Substitutions in a minibinder against a Bacillales SAD domain protein

The target is a threonyl/alanyl tRNA synthetase SAD domain-containing protein from Bacillales.

Target sequence: MQIDWSWRFRNMQYHTLLHVISGYLYQHYNALATSSQIEKEHARLELSFSPEIIQEIPFVQLEQSIKKLLAQSHSVYTKILSRDEAEQKEGTIKTVINLLPASLNEIRIVQINDIDEQACGGTHVNNTTEIKNFSIMKIQNKGPMKKRIKIQLLD

Starting binder sequence: SGREWLLELLRNPDKRREFADALLKMSGMGAENMLSFILELAKRNGFSLGQRLRLARKFFREFLKRAPEREREIRRMFRGIFRELQ

Predicted starting complex, target first:
Amino acid sequence: MQIDWSWRFRNMQYHTLLHVISGYLYQHYNALATSSQIEKEHARLELSFSPEIIQEIPFVQLEQSIKKLLAQSHSVYTKILSRDEAEQKEGTIKTVINLLPASLNEIRIVQINDIDEQACGGTHVNNTTEIKNFSIMKIQNKGPMKKRIKIQLLD
Amino acid sequence: SGREWLLELLRNPDKRREFADALLKMSGMGAENMLSFILELAKRNGFSLGQRLRLARKFFREFLKRAPEREREIRRMFRGIFRELQ
């Protein structure tokens, strides 16, 4: 069972890191996360980009940009939105509330302060500083205007 | 009412299929986030671990049935979901 606790914390770190990368690329380059997976020794994130912007994205600098964000101490917390508040949001929060029955008047979201907010039931660390170090192992082209970013946490 | 909707997803294959079809039209990250959300909602509405595991297993089977060409992706997604439930 001790392995399960250590793996659980590692999953929380990966989950938050995926949200940080996704939120950063959305905010700066309007990239949309299309899939993610957390594996035992790595995680990956696939995103769609517009053709006009993908050529301007400094992928070589991405790892350092994310490390800088993590070190700036962004709080991670849950927040309750009313249905009206959720319907005014963008992206996945609006999509989620529209799939839920009208009788559900609230939605829980996870917010990484200034970086990302999503409707999410997964577990996260409490602050980005709990992610000590990571590397981007590779960035692959996976189709028209789609890239896969493979990441690994470093202790 | 949220509890009643969740019980329908657990007990009614047609409702589960309709919801699974909607999730499969989302991005994989969106679908995974939504599944995590409904399982957390189930926990808050008094569903036992056993009930939440059954709900997750029923969606796993439904995803495989509805999108067999995505089997590897679906198995990885649900491996993560089952790990987080425990």

Each effect reported here rests on a computed assessment of a predicted structure, and nothing is measured.

1. The first round makes p.Arg76Glu in the binder, and the substitution is predicted to be harmless. Arg76, in helix 5, lies against target Gln37, close to the like charge of target Arg44. Glutamate keeps the Gln37 contact but sits near target Glu39, so it may simply trade one repulsion for another. The starting sequence remains the working design.

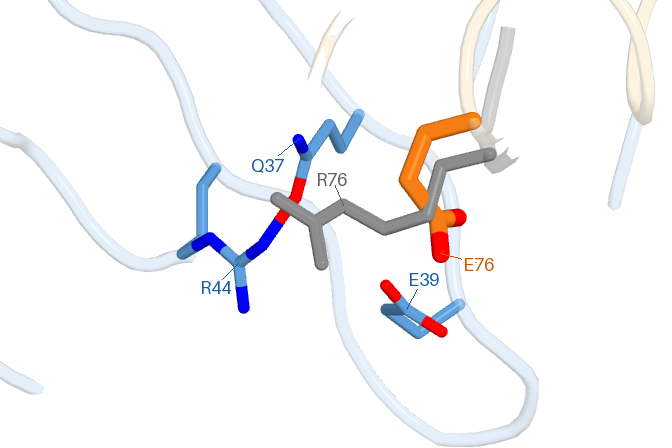
The p.Arg76Glu site with target Gln37, Glu39 and Arg44, showing the old side chain in gray, the new one in orange and target residues in blue. These views use one predicted model apiece and draw its polar contacts as dashes; the text goes by what most predictions agree on, which may be fewer bonds.

2. Pairing p.Gly2Trp with p.Glu40Thr gives a predicted loss. Gly2, in helix 1, only grazes target Leu104, and Glu40, in helix 3, is just within reach of target Gly121. The variant cannot be placed reliably on the target. Tryptophan may be too bulky here, or threonine may weaken helix 3, but the two cannot be separated and both are dropped.

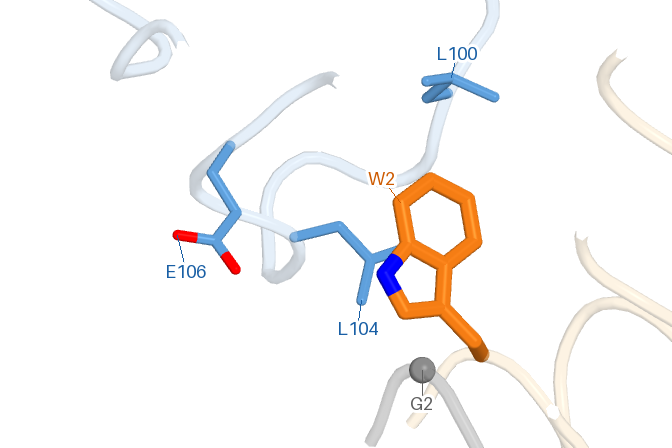
The p.Gly2Trp site with target Leu100, Leu104 and Glu106.

3. With p.Ser36Asn and p.Arg83Met, the predicted effect is neutral. Asparagine rests against target Gly121 as serine does, and methionine takes over arginine's contact with target Trp7. That contact seems to need the long aliphatic stem more than the charge. Neither substitution is kept.

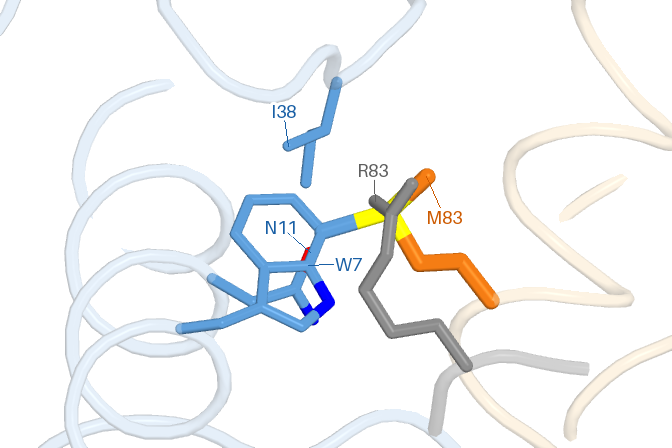
The p.Arg83Met site with target Trp7, Asn11 and Ile38.

4. The combination of p.Gly28His, p.Ser36Tyr, p.Met77Leu and p.Arg83Lys is predicted to be harmful. In the working design, Gly28 makes a main-chain hydrogen bond with target Thr34, Ser36 meets target Gly121, Arg83 meets target Trp7, and Met77 has no consistent partner. No dependable binding mode emerges for the variant, which is discarded. Rings at the two small, closely apposed positions could cause crowding, though neither is tested alone.

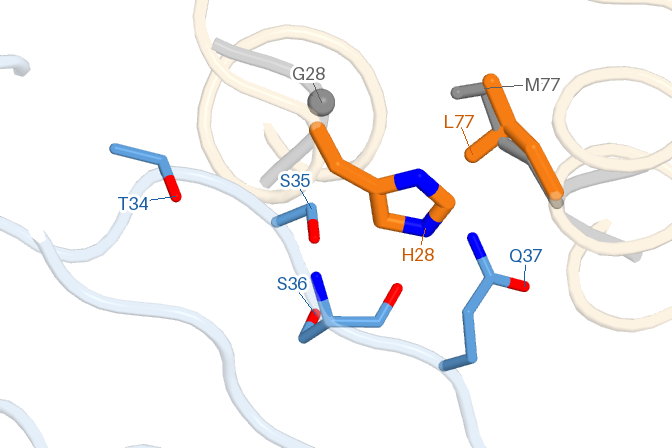
The p.Gly28His and p.Met77Leu sites, laid onto the earlier design's pose, with target Thr34, Ser35, Ser36 and Gln37.

5. Next come p.Glu32Gly and p.Lys65Arg, with no predicted change. Glycine gives up Glu32's marginal contact with target Ser36, and position 65, in helix 4, stays clear of the target with either side chain. New contacts from binder Phe37 to target Cys120 and binder Glu73 to target Ser35 bring no net benefit, so the working design stands.

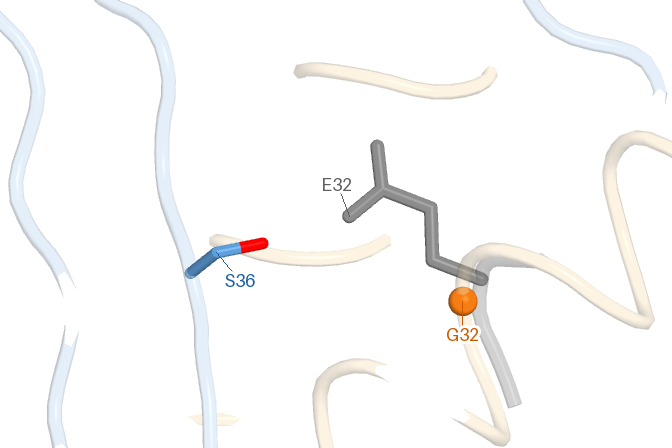
The p.Glu32Gly site with target Ser36.

6. For p.Phe19Leu, p.Met29Arg, p.Arg76Leu and p.Arg83Lys together, the predicted effect is negative. The original residues touch target Leu99 (from Phe19), Gln37 (from Arg76) and Trp7 (from Arg83), while Met29 fills a pocket lined by target His19, Ser22, Ala33 and Ser36. The variant's position is too uncertain to read contacts from. Burying a charge in that pocket is a plausible cause, but it is only one of four changes, all abandoned.

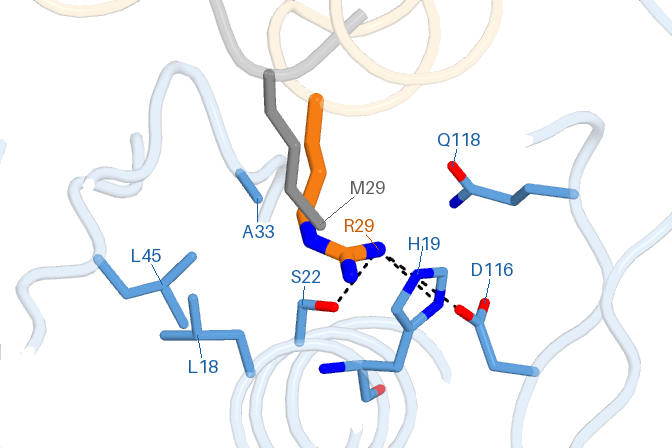
The p.Met29Arg site with target Leu18, His19, Ser22, Ala33, Leu45, Asp116 and Gln118.

7. On its own, p.Gly2Val yields a predicted gain. Valine makes a real contact with target Leu104, which glycine only skims, and binder Phe37 now reaches the same leucine. A modest aliphatic side chain probably completes a small hydrophobic cluster. Farther away, binder Glu84 gains hydrogen bonds to target Thr123. Val2 enters the working design.

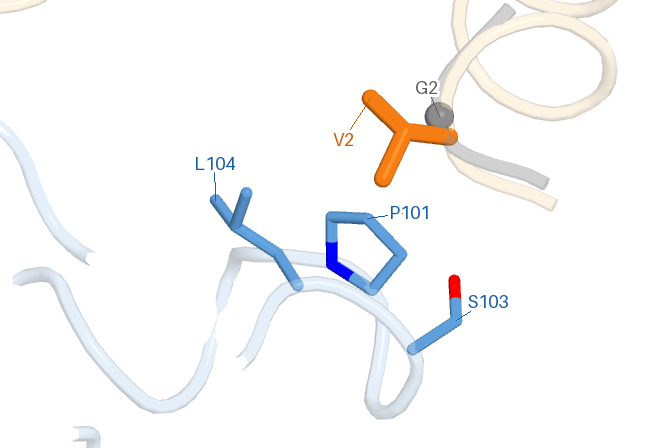
The p.Gly2Val site with target Pro101, Ser103 and Leu104.

8. A large predicted loss follows p.Glu18Ala, p.Gly28Pro, p.Gly30Lys and p.Leu39Phe. Of the four original residues, only Gly28 holds a steady contact, its main-chain bond to target Thr34. Proline lacks an amide hydrogen and restricts the backbone, so it could disrupt that pairing. With no trustworthy model of the complex this remains an inference, and the set is rejected.

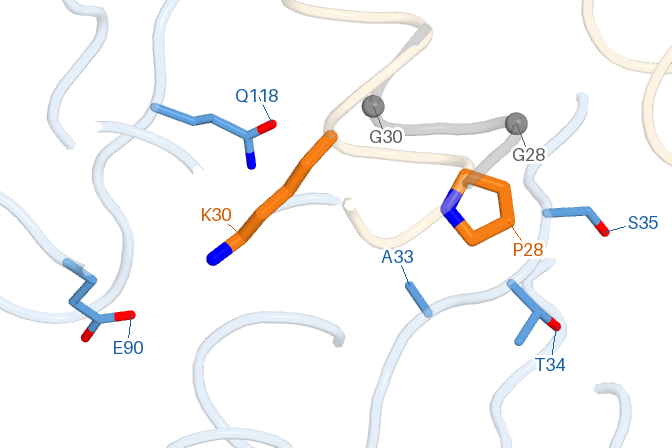
The p.Gly28Pro and p.Gly30Lys sites with target Ala33, Thr34, Ser35, Glu90 and Gln118.

9. The single substitution p.Met29Phe is predicted to make little difference. The ring keeps methionine's contacts with target His19, Ala33 and Ser36, gives up Ser35, and reaches Ser22 and Leu45. Binder helices 1 and 2 gain contacts around target Val96 and Leu99, but binder Phe37 loses target Leu104. The pocket appears to accept an aromatic ring without rewarding it, and Met29 stays.

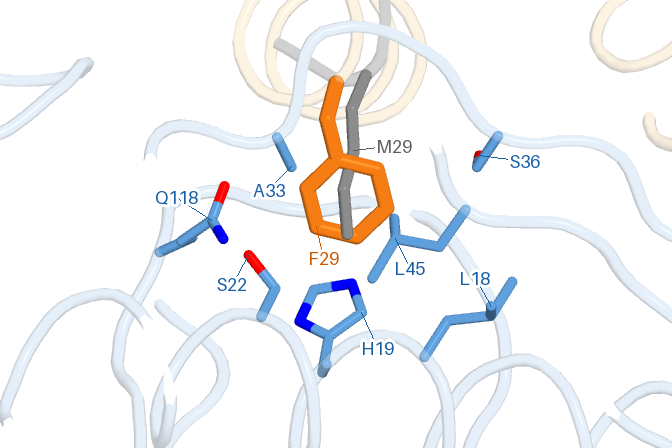
The p.Met29Phe site with target Leu18, His19, Ser22, Ala33, Ser36, Leu45 and Gln118.

10. Introducing p.Met29Ser and p.Ser36Ile is predicted to be very harmful. In the working design, Met29 occupies its pocket and binder Ser36 hydrogen-bonds to the backbone of target Gly121 and Gly122. The variant has no well-defined placement. Serine would leave the pocket largely empty, and isoleucine has no hydroxyl to offer the glycines, so either could be responsible. Neither is retained.

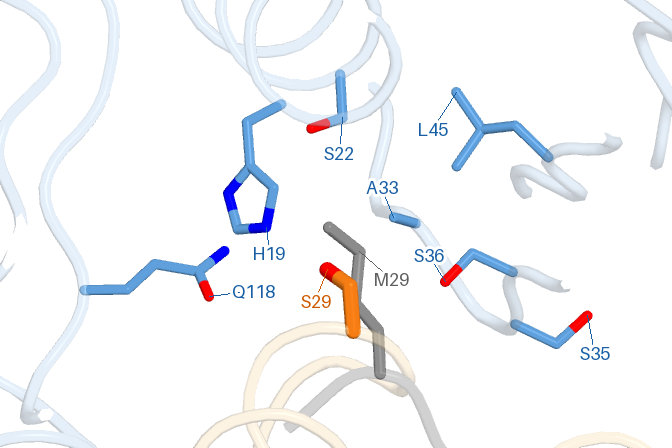
The p.Met29Ser site with target His19, Ser22, Ala33, Ser35, Ser36, Leu45 and Gln118.

11. This round combines p.Met29Phe, p.Gly30Lys, p.Leu41Val and p.Arg83Lys, and the predicted effect is positive. Phe29 extends to target Leu18, Ser22 and Leu45 and adds a main-chain hydrogen bond with target Ala33. Lys30 brushes target Gln118, where glycine has no steady contact, and Val41 draws back from target Leu104. Lys83 leaves target Trp7, keeps the hydrogen bond to the target Ile38 backbone and forms a salt bridge with target Glu39. Binder Arg44 also escapes the like charge of target Arg108. Since Phe29 alone is neutral, the gain presumably needs at least one of its companions. All four join the working design.

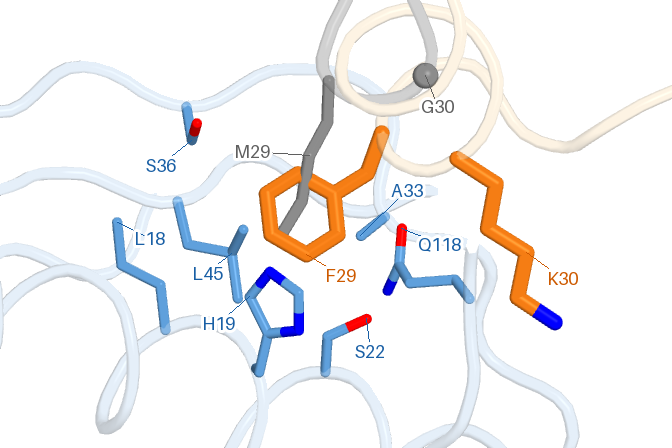
The p.Met29Phe and p.Gly30Lys sites with target Leu18, His19, Ser22, Ala33, Ser36, Leu45 and Gln118.

12. In helix 2, p.Phe19Tyr and p.Leu23Val produce a large predicted loss. Phe19 covers target Val96, Leu99 and Leu100, and Leu23 also leans on Val96. The variant cannot be docked with any certainty. A hydroxyl may be costly on this nonpolar patch, while valine is shorter and less suited to a helix than leucine. The pair is set aside with the cause unresolved.

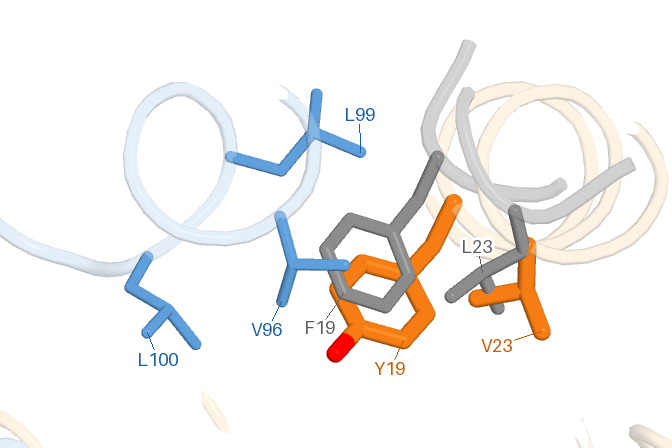
The p.Phe19Tyr and p.Leu23Val sites with target Val96, Leu99 and Leu100.

13. Taken alone, p.Phe19Leu is predicted to be harmless. Leucine holds on to target Leu99 but loses Val96 and Leu100, and binder Ile38 picks up the Leu100 contact. A salt bridge also appears between binder Arg72 and target Glu46. Position 19 therefore seems to need a hydrophobic side chain but not necessarily a ring. The working design keeps Phe19.

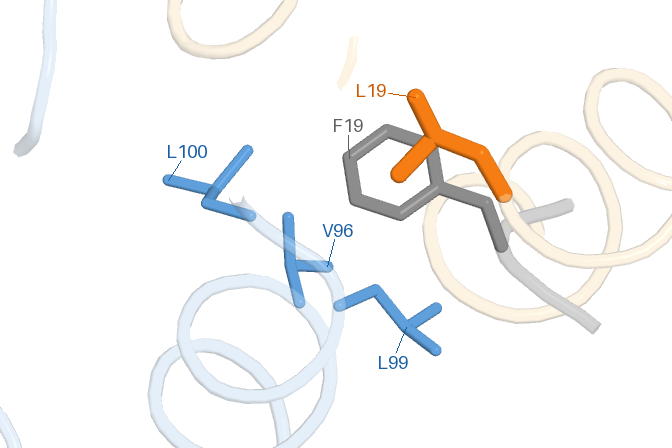
The p.Phe19Leu site with target Val96, Leu99 and Leu100.

14. Making p.Glu32Ala and p.Glu73Met brings neither a predicted gain nor a loss. Alanine forfeits faint contacts with target Ser35 and Ser36, and methionine lies against target Thr34 as Glu73 does. Binder Lys83 loses its hydrogen bond to target Ile38. Neither carboxylate looks essential at this stage, and the substitutions are not adopted.

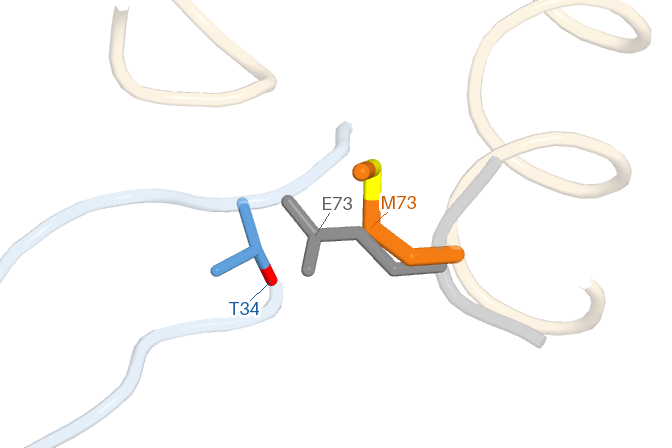
The p.Glu73Met site with target Thr34.

15. Together, p.Glu18Pro and p.Arg76Glu are predicted to be helpful. Proline loosens position 18's contact with target Leu99. Arg76 by now bridges to target Glu46 but sits near target Arg148. Glutamate reverses the arrangement, forming salt bridges with target Arg44 and Arg148 and a hydrogen bond to target Gln37, at the price of lying near Glu46. Binder Arg72 takes over the bridge to Glu46. This better charge pairing is an attractive explanation, but Glu76 alone is neutral in round 1, so the proline or the changed background may matter too. Both are carried forward.

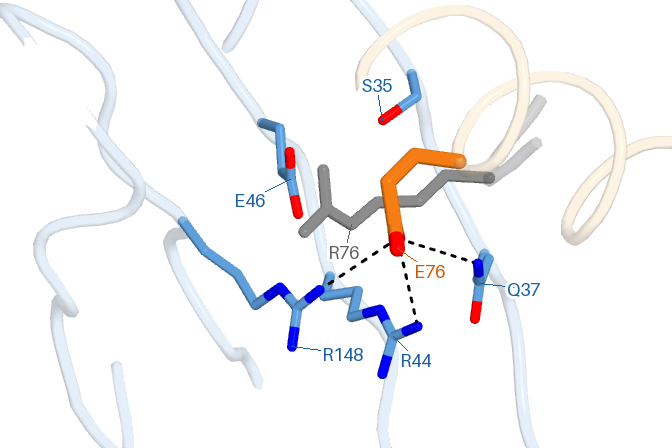
The p.Arg76Glu site with target Ser35, Gln37, Arg44, Glu46 and Arg148.

16. The outcome of p.Val2Leu with p.Glu32Gln is a predicted gain. Leucine keeps target Leu104 and exchanges Ser103 for Pro101, a more hydrophobic partner. Gln32 retains the hydrogen bond that Glu32 now makes to the backbone of target Ser36, but loses the one to its side chain. Binder Phe29 adds a main-chain bond to target Thr34. Better nonpolar contact or removal of a charge from the interface could each contribute, and both substitutions pass into the working design.

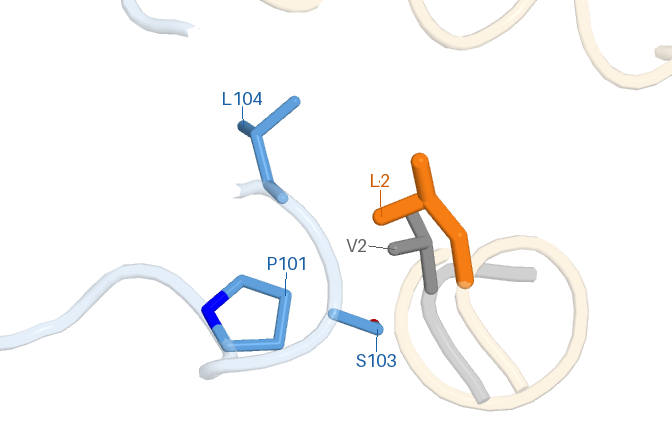
The p.Val2Leu site with target Pro101, Ser103 and Leu104.

17. For p.Asp21Ala and p.Phe59Leu, the predicted effect is negligible. Neither position, in helices 2 and 4 respectively, engages the target consistently before or after. Elsewhere, binder Leu2 and Met26 gain contacts with target Ser103 and Val96, while binder Glu84 loses a hydrogen bond to target His15. The working design is unchanged.

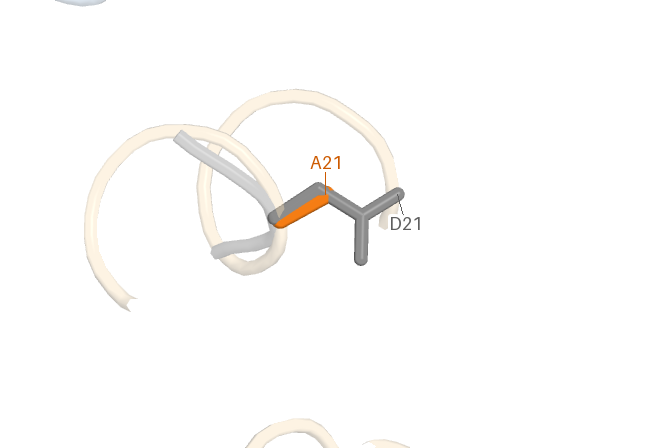
The p.Asp21Ala site, with no target residue near enough to be drawn.

The best design overall is the one from round 16, with a large predicted gain over the start and a confidently modelled interface. It carries p.Gly2Leu, p.Glu18Pro, p.Met29Phe, p.Gly30Lys, p.Glu32Gln, p.Leu41Val, p.Arg76Glu and p.Arg83Lys.

Final binder sequence: SLREWLLELLRNPDKRRPFADALLKMSGFKAQNMLSFILEVAKRNGFSLGQRLRLARKFFREFLKRAPEREREIREMFRGIFKELQ

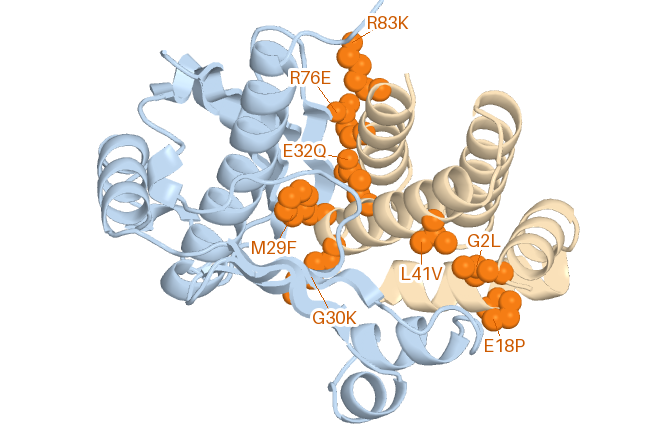
The whole final complex, with the target in pale blue, the binder in pale orange and side chains that differ from the start as orange spheres.

Against this target, the predictions favor hydrophobic cover for the stretch from target Val96 to Leu104, supplied by binder Leu2, Trp5, Phe19, Leu23, Met34 and Phe37. Position 2 does best with a medium-sized aliphatic side chain, and position 19 accepts phenylalanine or leucine. Binder position 29 calls for a large nonpolar residue, methionine or phenylalanine, in the pocket around target His19, Ala33 and Leu45, with the main chain free to pair with target Ala33 and Thr34.

The polar contacts in the favored models come from binder Gln32 to target Ser36, binder Asn33 to target Gln118, and a small polar residue at binder position 36 beside target Gly121. Helix 5 matches the target's mixed charges, with Glu76 facing target Arg44 and Arg148, Arg72 facing target Glu46, and Lys83 facing target Glu39.

The predictions argue against tryptophan at binder position 2, tyrosine at 19 alongside valine at 23, replacing Gly28, arginine or serine at 29, and tyrosine or isoleucine at 36. Each is seen only in combination with other substitutions, so these are cautions rather than isolated effects.